Nanobody replacements against a NIPSNAP family protein

The target is a small NIPSNAP family protein from an Acidimicrobiaceae bacterium. Its sequence, which may be a single domain of the protein, is: MMTTQLRRYDIADKAGLDRLVAWFPKLIPVREKYGFSVDWAFADYEHLQFIWSVSHDGDFDAAMVEYDPSPERAEAFAGFDNPITGMKVGFVDRVV

The site is a beta strand near the target's C-terminus, together with neighbouring strands, loops and helices. The binder is a 119-residue nanobody, numbered sequentially rather than by an antibody scheme.

The starting design is: QVQLVESGGGLVQAGGSLRLSCAASGSFKRILSVGWYRQAPGKQRELVAAILDGVFTHYADSVKGRFTISRDNAKNTVYLQMNSLKPGDTAVYYCNLEAIYKRTGHAYWGQGTQVTVSS

In silico complex, binder last:
């Protein structure tokens, strides 16, 4: 059964959102290595938000236990100048 | 059930330092963020510092360069190192933790610890 998590980030400014957009593709293969699929990602420049969805076709929580401390995740974030000022995360149900 | 216990507050002279600690206990699925907020009399509670998703550190402009948030995963404890304290830093400081409960993030708060900075 596919479990889907919606992630919503508040971003400090336009330059920060540009950096996140440029950086984000680096995270995709790291998520995939740990069994996740990155479903979509959108940058909302009007509201300075970055919104994306990630899914797993197994035990989402167990996969997070392995992914969170992983050296691949740590390497992906190394040196990234963080523009994120807030975060809301939750599990969601697909409608379409 | 998550419980947060703050410690380390007190009275300090301007220019001094304090280290706040927040010990987290209980059961929860996943920590989304940890942070410190503060509230001065007659003011709204404001974010001081946070670690989002374990990797995104954020500070309020008023404390950048003076305060450092850190986390000790082995002790399940969050710290706020406060250096170069100013009278304007006087407030009740609250530990905050967000963790997944059921299907979404849920906020948990400590009781608060008073920090008073004298001139």
């Amino acid at each position: 059964m596919m479990t889907t998590q919606l992630r919503r980030y508040d971003i400090a400014d336009k330059a920060g959102l540009d950096r996140l957009v440029a950086w984000f593709p680096k995270l995709i293969p790291v998520r995939e290595k740990y069994g996740f699929s990155v479903d979509w990602a959108f940058a909302d420049y009007e509201h300075l938000q970055f919104i994306w969805s990630v899914s797993h076709d197994g035990d989402f929580d167990a996969a997070m236990v392995e992914y969170d401390p992983s050296p691949e995740r740590a390497e992906a974030f190394a040196g990234f100048d963080n523009p994120i000022t807030g975060m809301k995360v939750g599990f969601v149900d697909r409608v379409v | 059930q998550v419980q947060l216990v703050e410690s380390g507050g007190g009275l300090v002279q301007a220019g001094g330092s304090l280290r706040l600690s927040c010990a987290a206990s209980g059961s929860f699925k996943r920590i989304l963020s940890v942070g410190w907020y503060r509230q001065a009399p007659g003011k709204q509670r404001e974010l001081v510092a946070a670690i989002l998703d374990g990797v995104f550190t954020h500070y309020a402009d008023s404390v950048k360069g003076r305060f450092t948030i850190s986390r000790d995963n082995a002790k399940n404890t969050v710290y706020l190192q406060m250096n170069s304290l100013k009278p304007g830093d006087t407030a009740v400081y609250y530990c905050n933790l967000e963790a997944i409960y059921k299907r979404t993030g849920h906020a948990y708060w400590g009781q608060g610890t008073q920090v008073t900075v004298s001139s």

Initially, the binder's CDR2 covers the target's Phe77, Phe80 and the stretch from Ile84 to Met87. CDR1 touches target Val89, and CDR3 forms backbone hydrogen bonds with target Val89 and Phe91. Each trial makes replacements in the binder and is compared with the incumbent, the best design so far. All structures and effects on binding are computed predictions, not measurements.

Trial 1 combines Leu52Met in CDR2 with Ile100Val in CDR3, and predicted binding is reduced. Methionine covers target Ile84 to Met87 just as leucine did, but the shorter valine gives up isoleucine's faint contact with target Val89 and Phe91. The backbone bonds from binder Arg103 and Gly105 to that strand's backbone also disappear. A loosened CDR3 may be the cause, though the replacements are not tested separately.

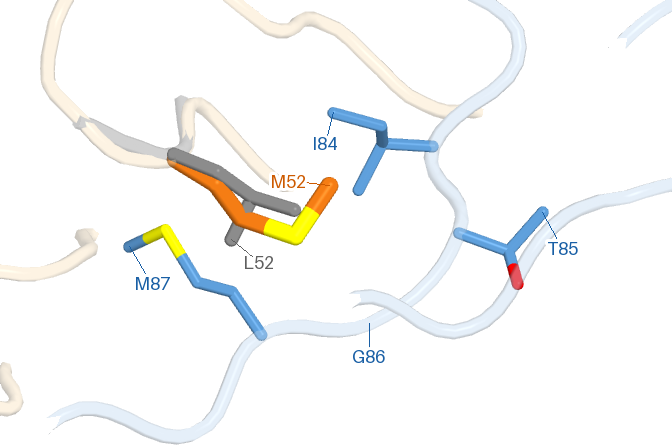
Leu52Met beside target Ile84, Thr85, Gly86 and Met87, with the old side chain gray, the new one orange and target residues blue. These views use one predicted model apiece and draw its polar contacts as dashes; the description keeps to bonds found in a majority of the models.

Trial 2 makes Arg30Tyr and Leu32Phe, both in CDR1, and is predicted to strengthen binding. Tyrosine rests against target Met64, which arginine only grazed. Phenylalanine extends leucine's contact with target Val89 to Met87 and Lys88. Binder Glu98 gains a salt bridge to target Lys88 and binder Ile100 settles on target Phe91, although binder Gly105 loses its backbone bond. The rings plausibly bury more nonpolar surface, and both carry forward in the new incumbent.

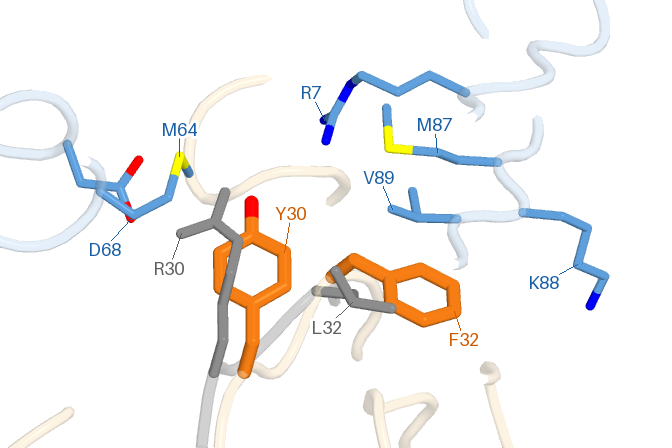
Arg30Tyr and Leu32Phe with target residues including Met64, Met87, Lys88 and Val89.

In trial 3, Leu52Phe alone is predicted to be beneficial. The ring touches the same target residues, Ile84 to Met87, while binder Asp53 loses its salt bridge to target Arg73. Because target Gly86 has no side chain, a broad, flat ring may fit this stretch more closely than leucine. Phe52 joins the incumbent.

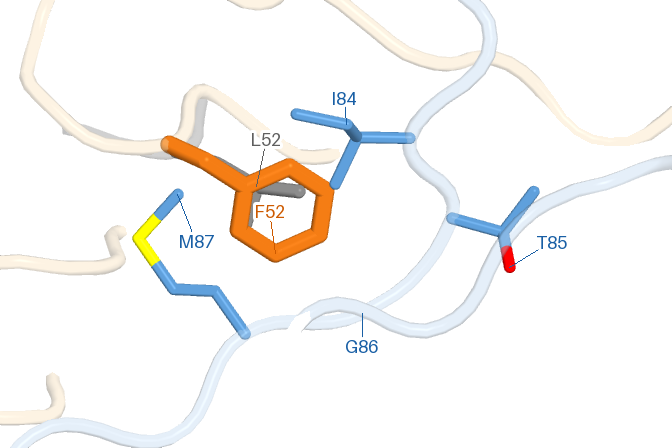
Leu52Phe against target Ile84, Thr85, Gly86 and Met87.

Trial 4 pairs Tyr30Val with Arg103Trp in CDR3, and predicted binding is sharply reduced. Valine no longer reaches target Met64. Tryptophan preserves the packing and backbone bond with target Phe91 but cannot reproduce arginine's salt bridge to target Asp93. Either loss could contribute, and the incumbent stays.

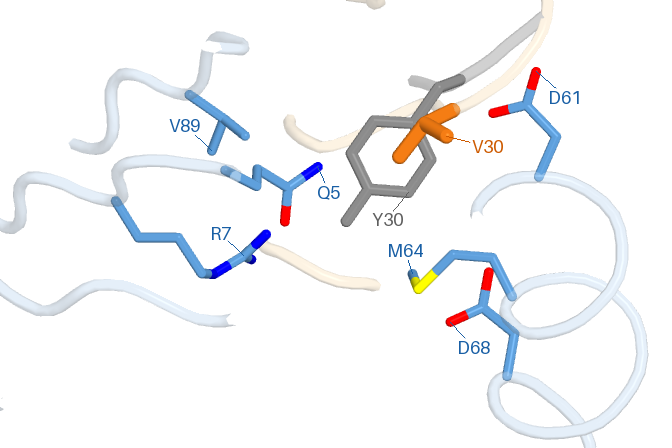
Tyr30Val with target residues including Asp61, Met64 and Val89.

Trial 5, with Lys29Arg and Phe32Ile in CDR1, is predicted to be neutral. Arginine keeps lysine's salt bridge to target Asp61 and also reaches target Phe91. Isoleucine holds target Met87 and Val89 but lets go of Lys88, while binder Asp53 regains its bridge to target Arg73. Position 32 appears to tolerate a nonaromatic hydrophobic residue, but neither replacement is kept.

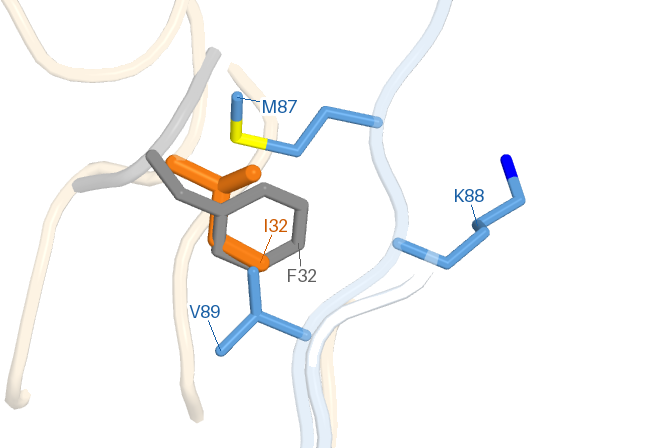
Phe32Ile beside target Met87, Lys88 and Val89.

Trial 6 introduces Tyr30Glu and, in CDR3, Gly105His, which together are predicted to weaken binding greatly. Glutamate still touches target Met64 but brings a negative charge close to target Asp61. Histidine loses glycine's light touch on target Val89. The salt bridges from binder Lys29 to target Asp61 and binder Glu98 to target Lys88 vanish, despite new CDR3 contacts. Charge repulsion is a plausible contributor.

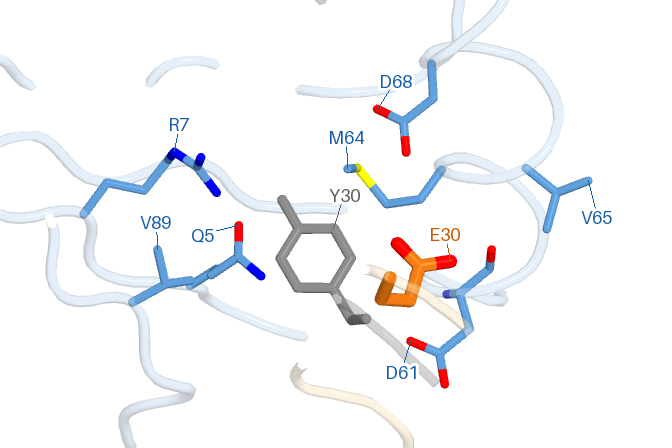
Tyr30Glu with target residues including Asp61, Met64 and Asp68.

In trial 7, Phe32Asp and the CDR3 replacement Glu98Tyr are predicted to be strongly deleterious. The variant cannot be placed reliably on the target, so its contacts are unknown. Judging from the incumbent, aspartate would put a charge against the nonpolar target Met87 and Val89, and tyrosine would forfeit the salt bridge to target Lys88.

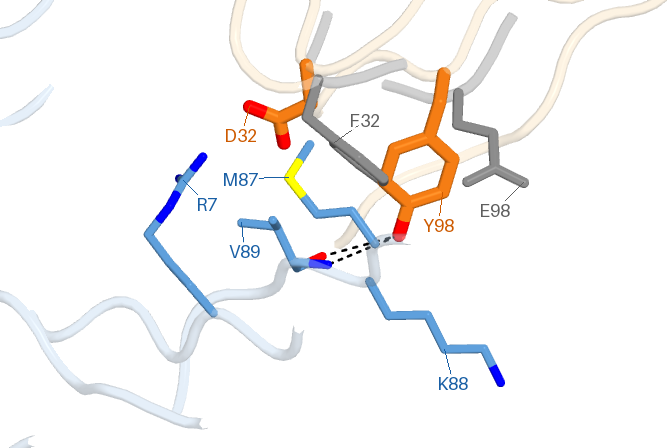
Phe32Asp and Glu98Tyr with target Arg7, Met87, Lys88 and Val89.

Trial 8 makes only Ile100His, and predicted binding falls steeply. Isoleucine lies against both target Val89 and Phe91, whereas histidine keeps only Phe91. Other contacts go too, including binder Lys29's salt bridge to target Asp61. A polar ring seems a poor substitute for a branched hydrocarbon on this patch.

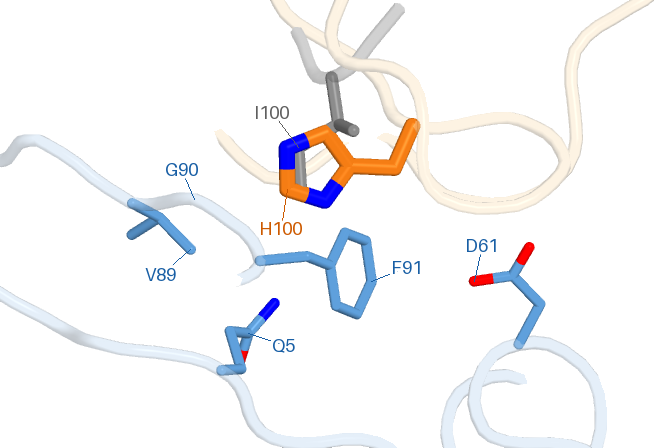
Ile100His with target residues including Val89, Gly90 and Phe91.

With Lys29Arg by itself in trial 9, predicted binding is essentially unchanged. The salt bridge to target Asp61 persists, and added packing on Asp61 and target Phe91 brings no clear benefit. Either positive side chain seems to serve, and the incumbent retains lysine.

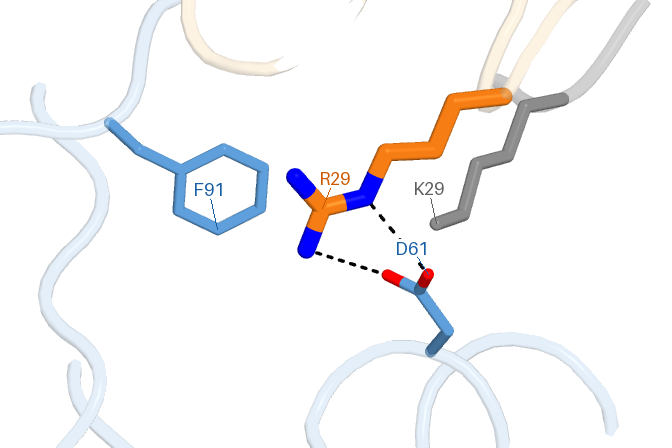
Lys29Arg near target Asp61 and Phe91.

Trial 10 combines Tyr30Ser with His58Tyr in CDR2 and is predicted to be neutral. Serine loses the contact with target Met64, while tyrosine takes over histidine's place on target Thr85. Unless the two offset each other, the Met64 contact is dispensable, which points suspicion in trial 4 toward Arg103Trp. Neither replacement is adopted.

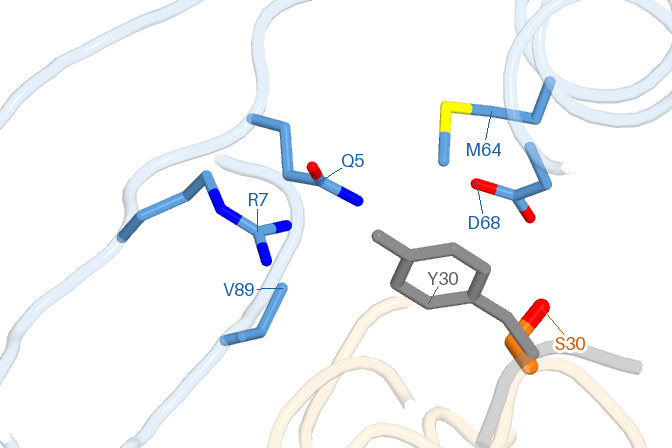
Tyr30Ser with target residues including Arg7, Met64 and Asp68.

Trial 11 tests Phe56Thr in CDR2, which is predicted to weaken binding. Phenylalanine touches target Phe77, Phe80, Asn82, Ile84 and Met87, a largely hydrophobic cluster. Threonine reaches only Asn82, and although it forms a hydrogen bond there, neighbouring binder Thr57 loses its own backbone bond to that residue. The new polar contact apparently cannot make up for these losses.

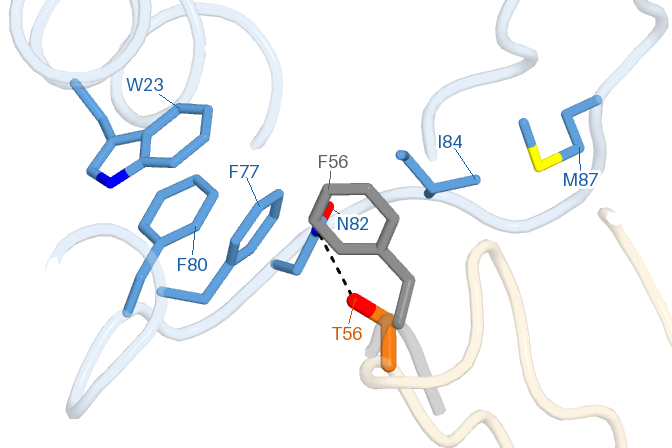
Phe56Thr with target residues including Phe77, Phe80, Asn82 and Ile84.

Phe56Val, in trial 12, is predicted to be deleterious as well. Valine likewise touches only target Asn82, and binder Thr57 again loses its bond. Since valine is nonpolar but shaped like threonine, the shared problem is probably short reach or branching close to the backbone, rather than polarity.

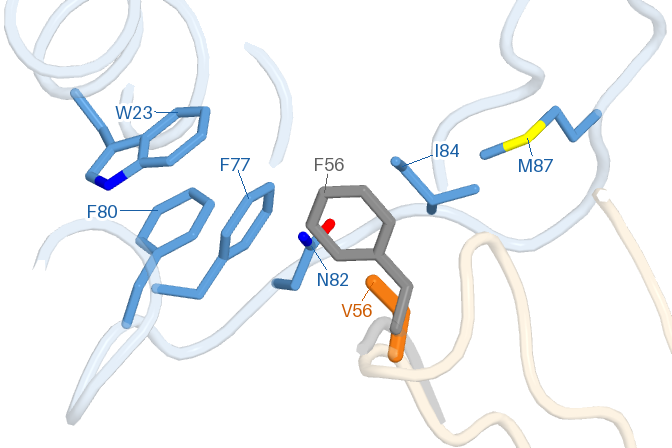
Phe56Val with target residues including Phe77, Phe80, Asn82 and Ile84.

Trial 13 pairs His58Asn with Arg103Leu, and predicted binding is greatly reduced. Asparagine stays on target Thr85 and adds a hydrogen bond to the backbone of target Ile84. Leucine still touches target Phe91 but loses both the backbone bond there and the salt bridge to target Asp93. The visible losses are at position 103, making it the likelier cause.

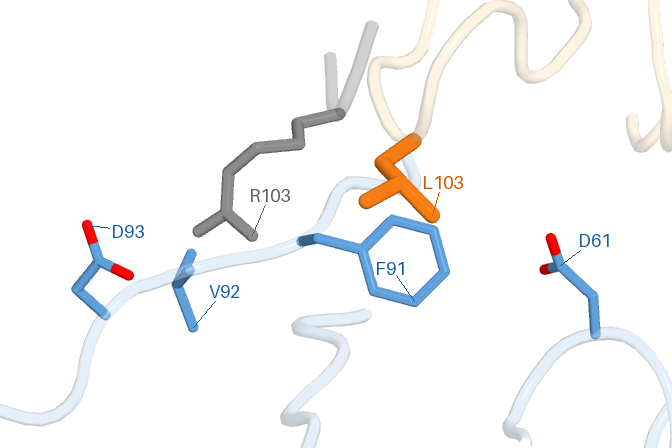
Arg103Leu with target Asp61, Phe91, Val92 and Asp93.

In trial 14, Lys29Asn is predicted to weaken binding. The short, uncharged asparagine only brushes target Asp61, where lysine formed a salt bridge, and binder Arg103 loses its backbone bond to target Phe91. Given that arginine is tolerated, position 29 seems to need a long, positive side chain.

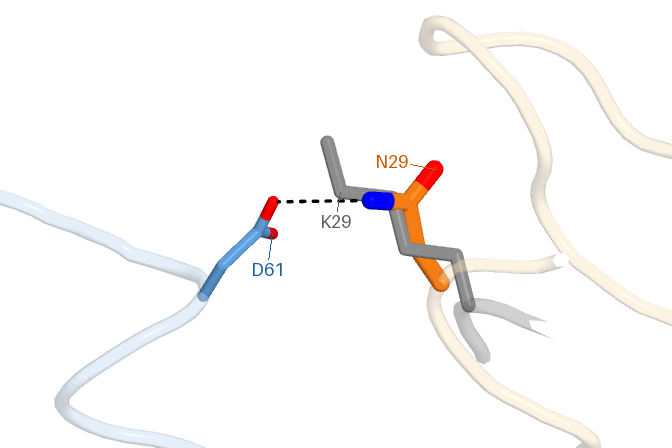
Lys29Asn beside target Asp61.

Trial 15 brings together Asp53Tyr in CDR2 and Arg103Glu, and is predicted to be severely deleterious. No dependable binding arrangement emerges, so any explanation rests on the incumbent. Tyrosine would remove the salt bridge to target Arg7, and glutamate would face target Asp93 with a like charge.

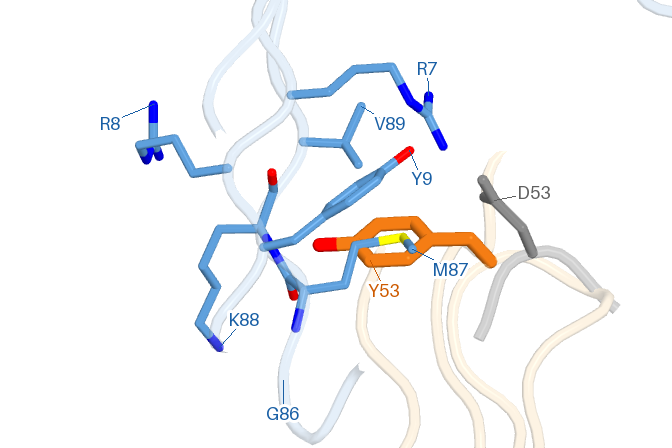
Asp53Tyr, with the variant laid onto the earlier design's pose, near target residues including Arg7, Tyr9 and Met87.

For Phe52Tyr with Arg103Trp, in trial 16, predicted binding is much reduced. Tyrosine adds a hydrogen bond to the backbone of target Thr85 but leaves target Ile84. Tryptophan stays on target Phe91 without the backbone bond or the salt bridge to target Asp93. Because Arg103Trp also accompanies the large drop in trial 4, this says little about tyrosine itself.

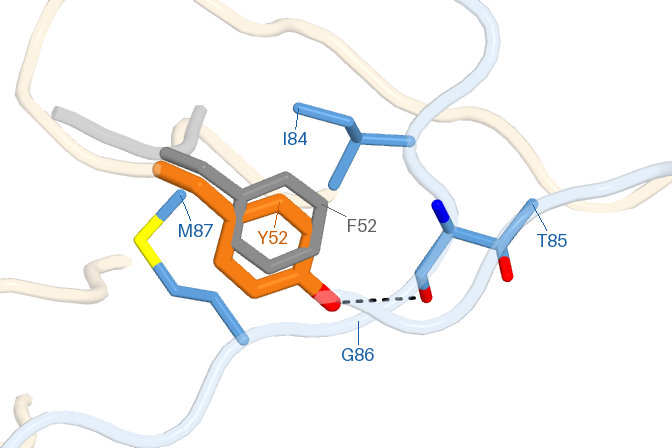
Phe52Tyr against target Ile84, Thr85, Gly86 and Met87.

Trial 17 makes Phe32Trp and Phe52Asn, which are predicted to weaken binding substantially. The variant's position on the target is too uncertain to assign contacts. Tryptophan may be too bulky for the space by target Met87 and Val89, or asparagine too small and polar to cover target Ile84 to Met87.

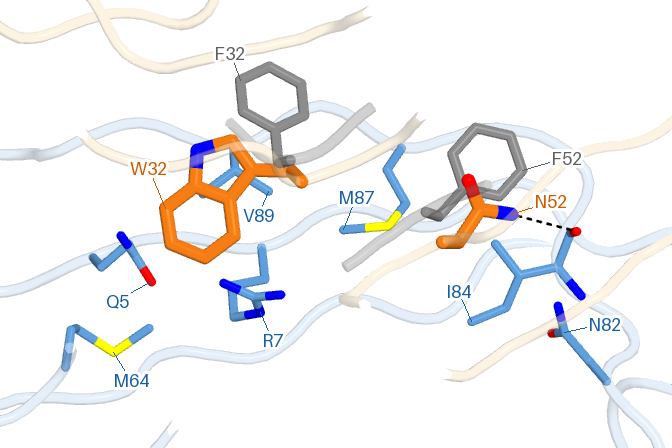
Phe52Asn and Phe32Trp with target residues including Ile84, Met87 and Val89.

In trial 18, Asp53Leu alone is predicted to be strongly deleterious. Leucine preserves the backbone bond to target Arg73 and the packing on target Met87, but the salt bridge to target Arg7 is gone. Binder Phe32 and Phe56 also shed contacts with target Lys88 and Met87, respectively. With the size nearly conserved, the negative charge looks like the important feature.

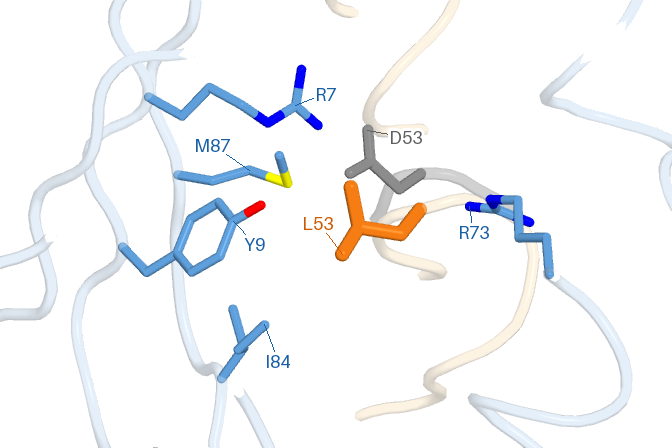
Asp53Leu with target residues including Arg7, Arg73 and Met87.

Trial 19 combines Phe56Leu with Thr104Val in CDR3, and predicted binding is improved. Leucine gives up target Ile84 and Met87 but keeps Asn82, Phe77 and Phe80, reaching the rings that threonine and valine missed at position 56. At position 104, valine only grazes target Val89, as threonine did, and binder Ile100 gains contact with target Gly90. These contacts do not clearly explain the gain or show which replacement supplies it. Both are kept.

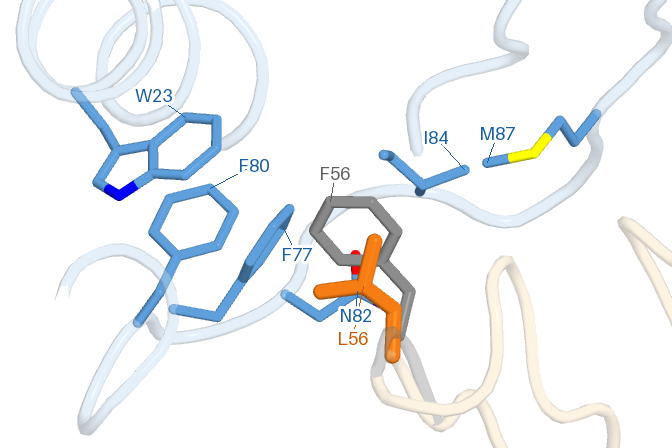
Phe56Leu with target residues including Phe77, Phe80, Asn82 and Ile84.

This incumbent is the best design overall, carrying Arg30Tyr, Leu32Phe, Leu52Phe, Phe56Leu and Thr104Val. Its modelled interface is confident, and its predicted binding is much stronger than the starting design's. In this model, binder Tyr30 touches target Phe60, Met64 and Phe91 and hydrogen-bonds to Asp61, while binder Gly105 again pairs with the backbone of target Val89.

The final sequence is: QVQLVESGGGLVQAGGSLRLSCAASGSFKYIFSVGWYRQAPGKQRELVAAIFDGVLTHYADSVKGRFTISRDNAKNTVYLQMNSLKPGDTAVYYCNLEAIYKRVGHAYWGQGTQVTVSS

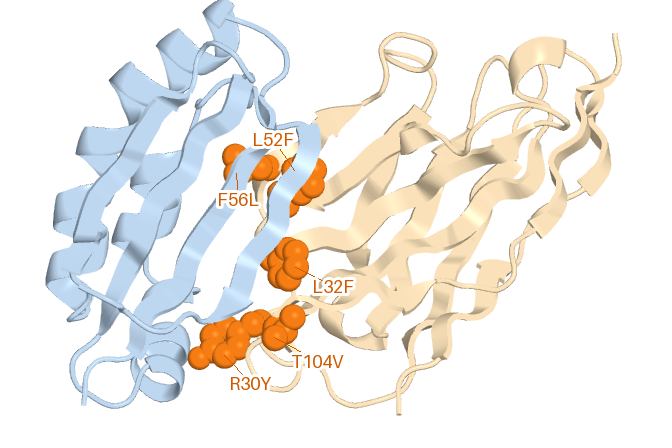
The final complex, with the target pale blue, the binder pale orange and side chains that differ from the start shown as orange spheres.

The predictions favor a binder that covers the target's Ile84 to Phe91 stretch with hydrophobic side chains: phenylalanine at binder position 52, phenylalanine or isoleucine at 32, and isoleucine at 100. Position 56 does best with enough reach to meet target Phe77 and Phe80, as leucine and phenylalanine have. Around this core they favor matched charges, with aspartate at 53 facing target Arg7 and lysine or arginine at 29 facing target Asp61. Arginine at 103, which bridges to target Asp93 and pairs with the Phe91 backbone, also looks worth keeping, although it is never replaced alone. Positions 30 and 58 appear more forgiving. The predictions argue against short side chains at 56, histidine at 100 and the loss of these charges, and, less certainly, against acidic residues beside target Asp61 or Asp93 or on the hydrophobic strand.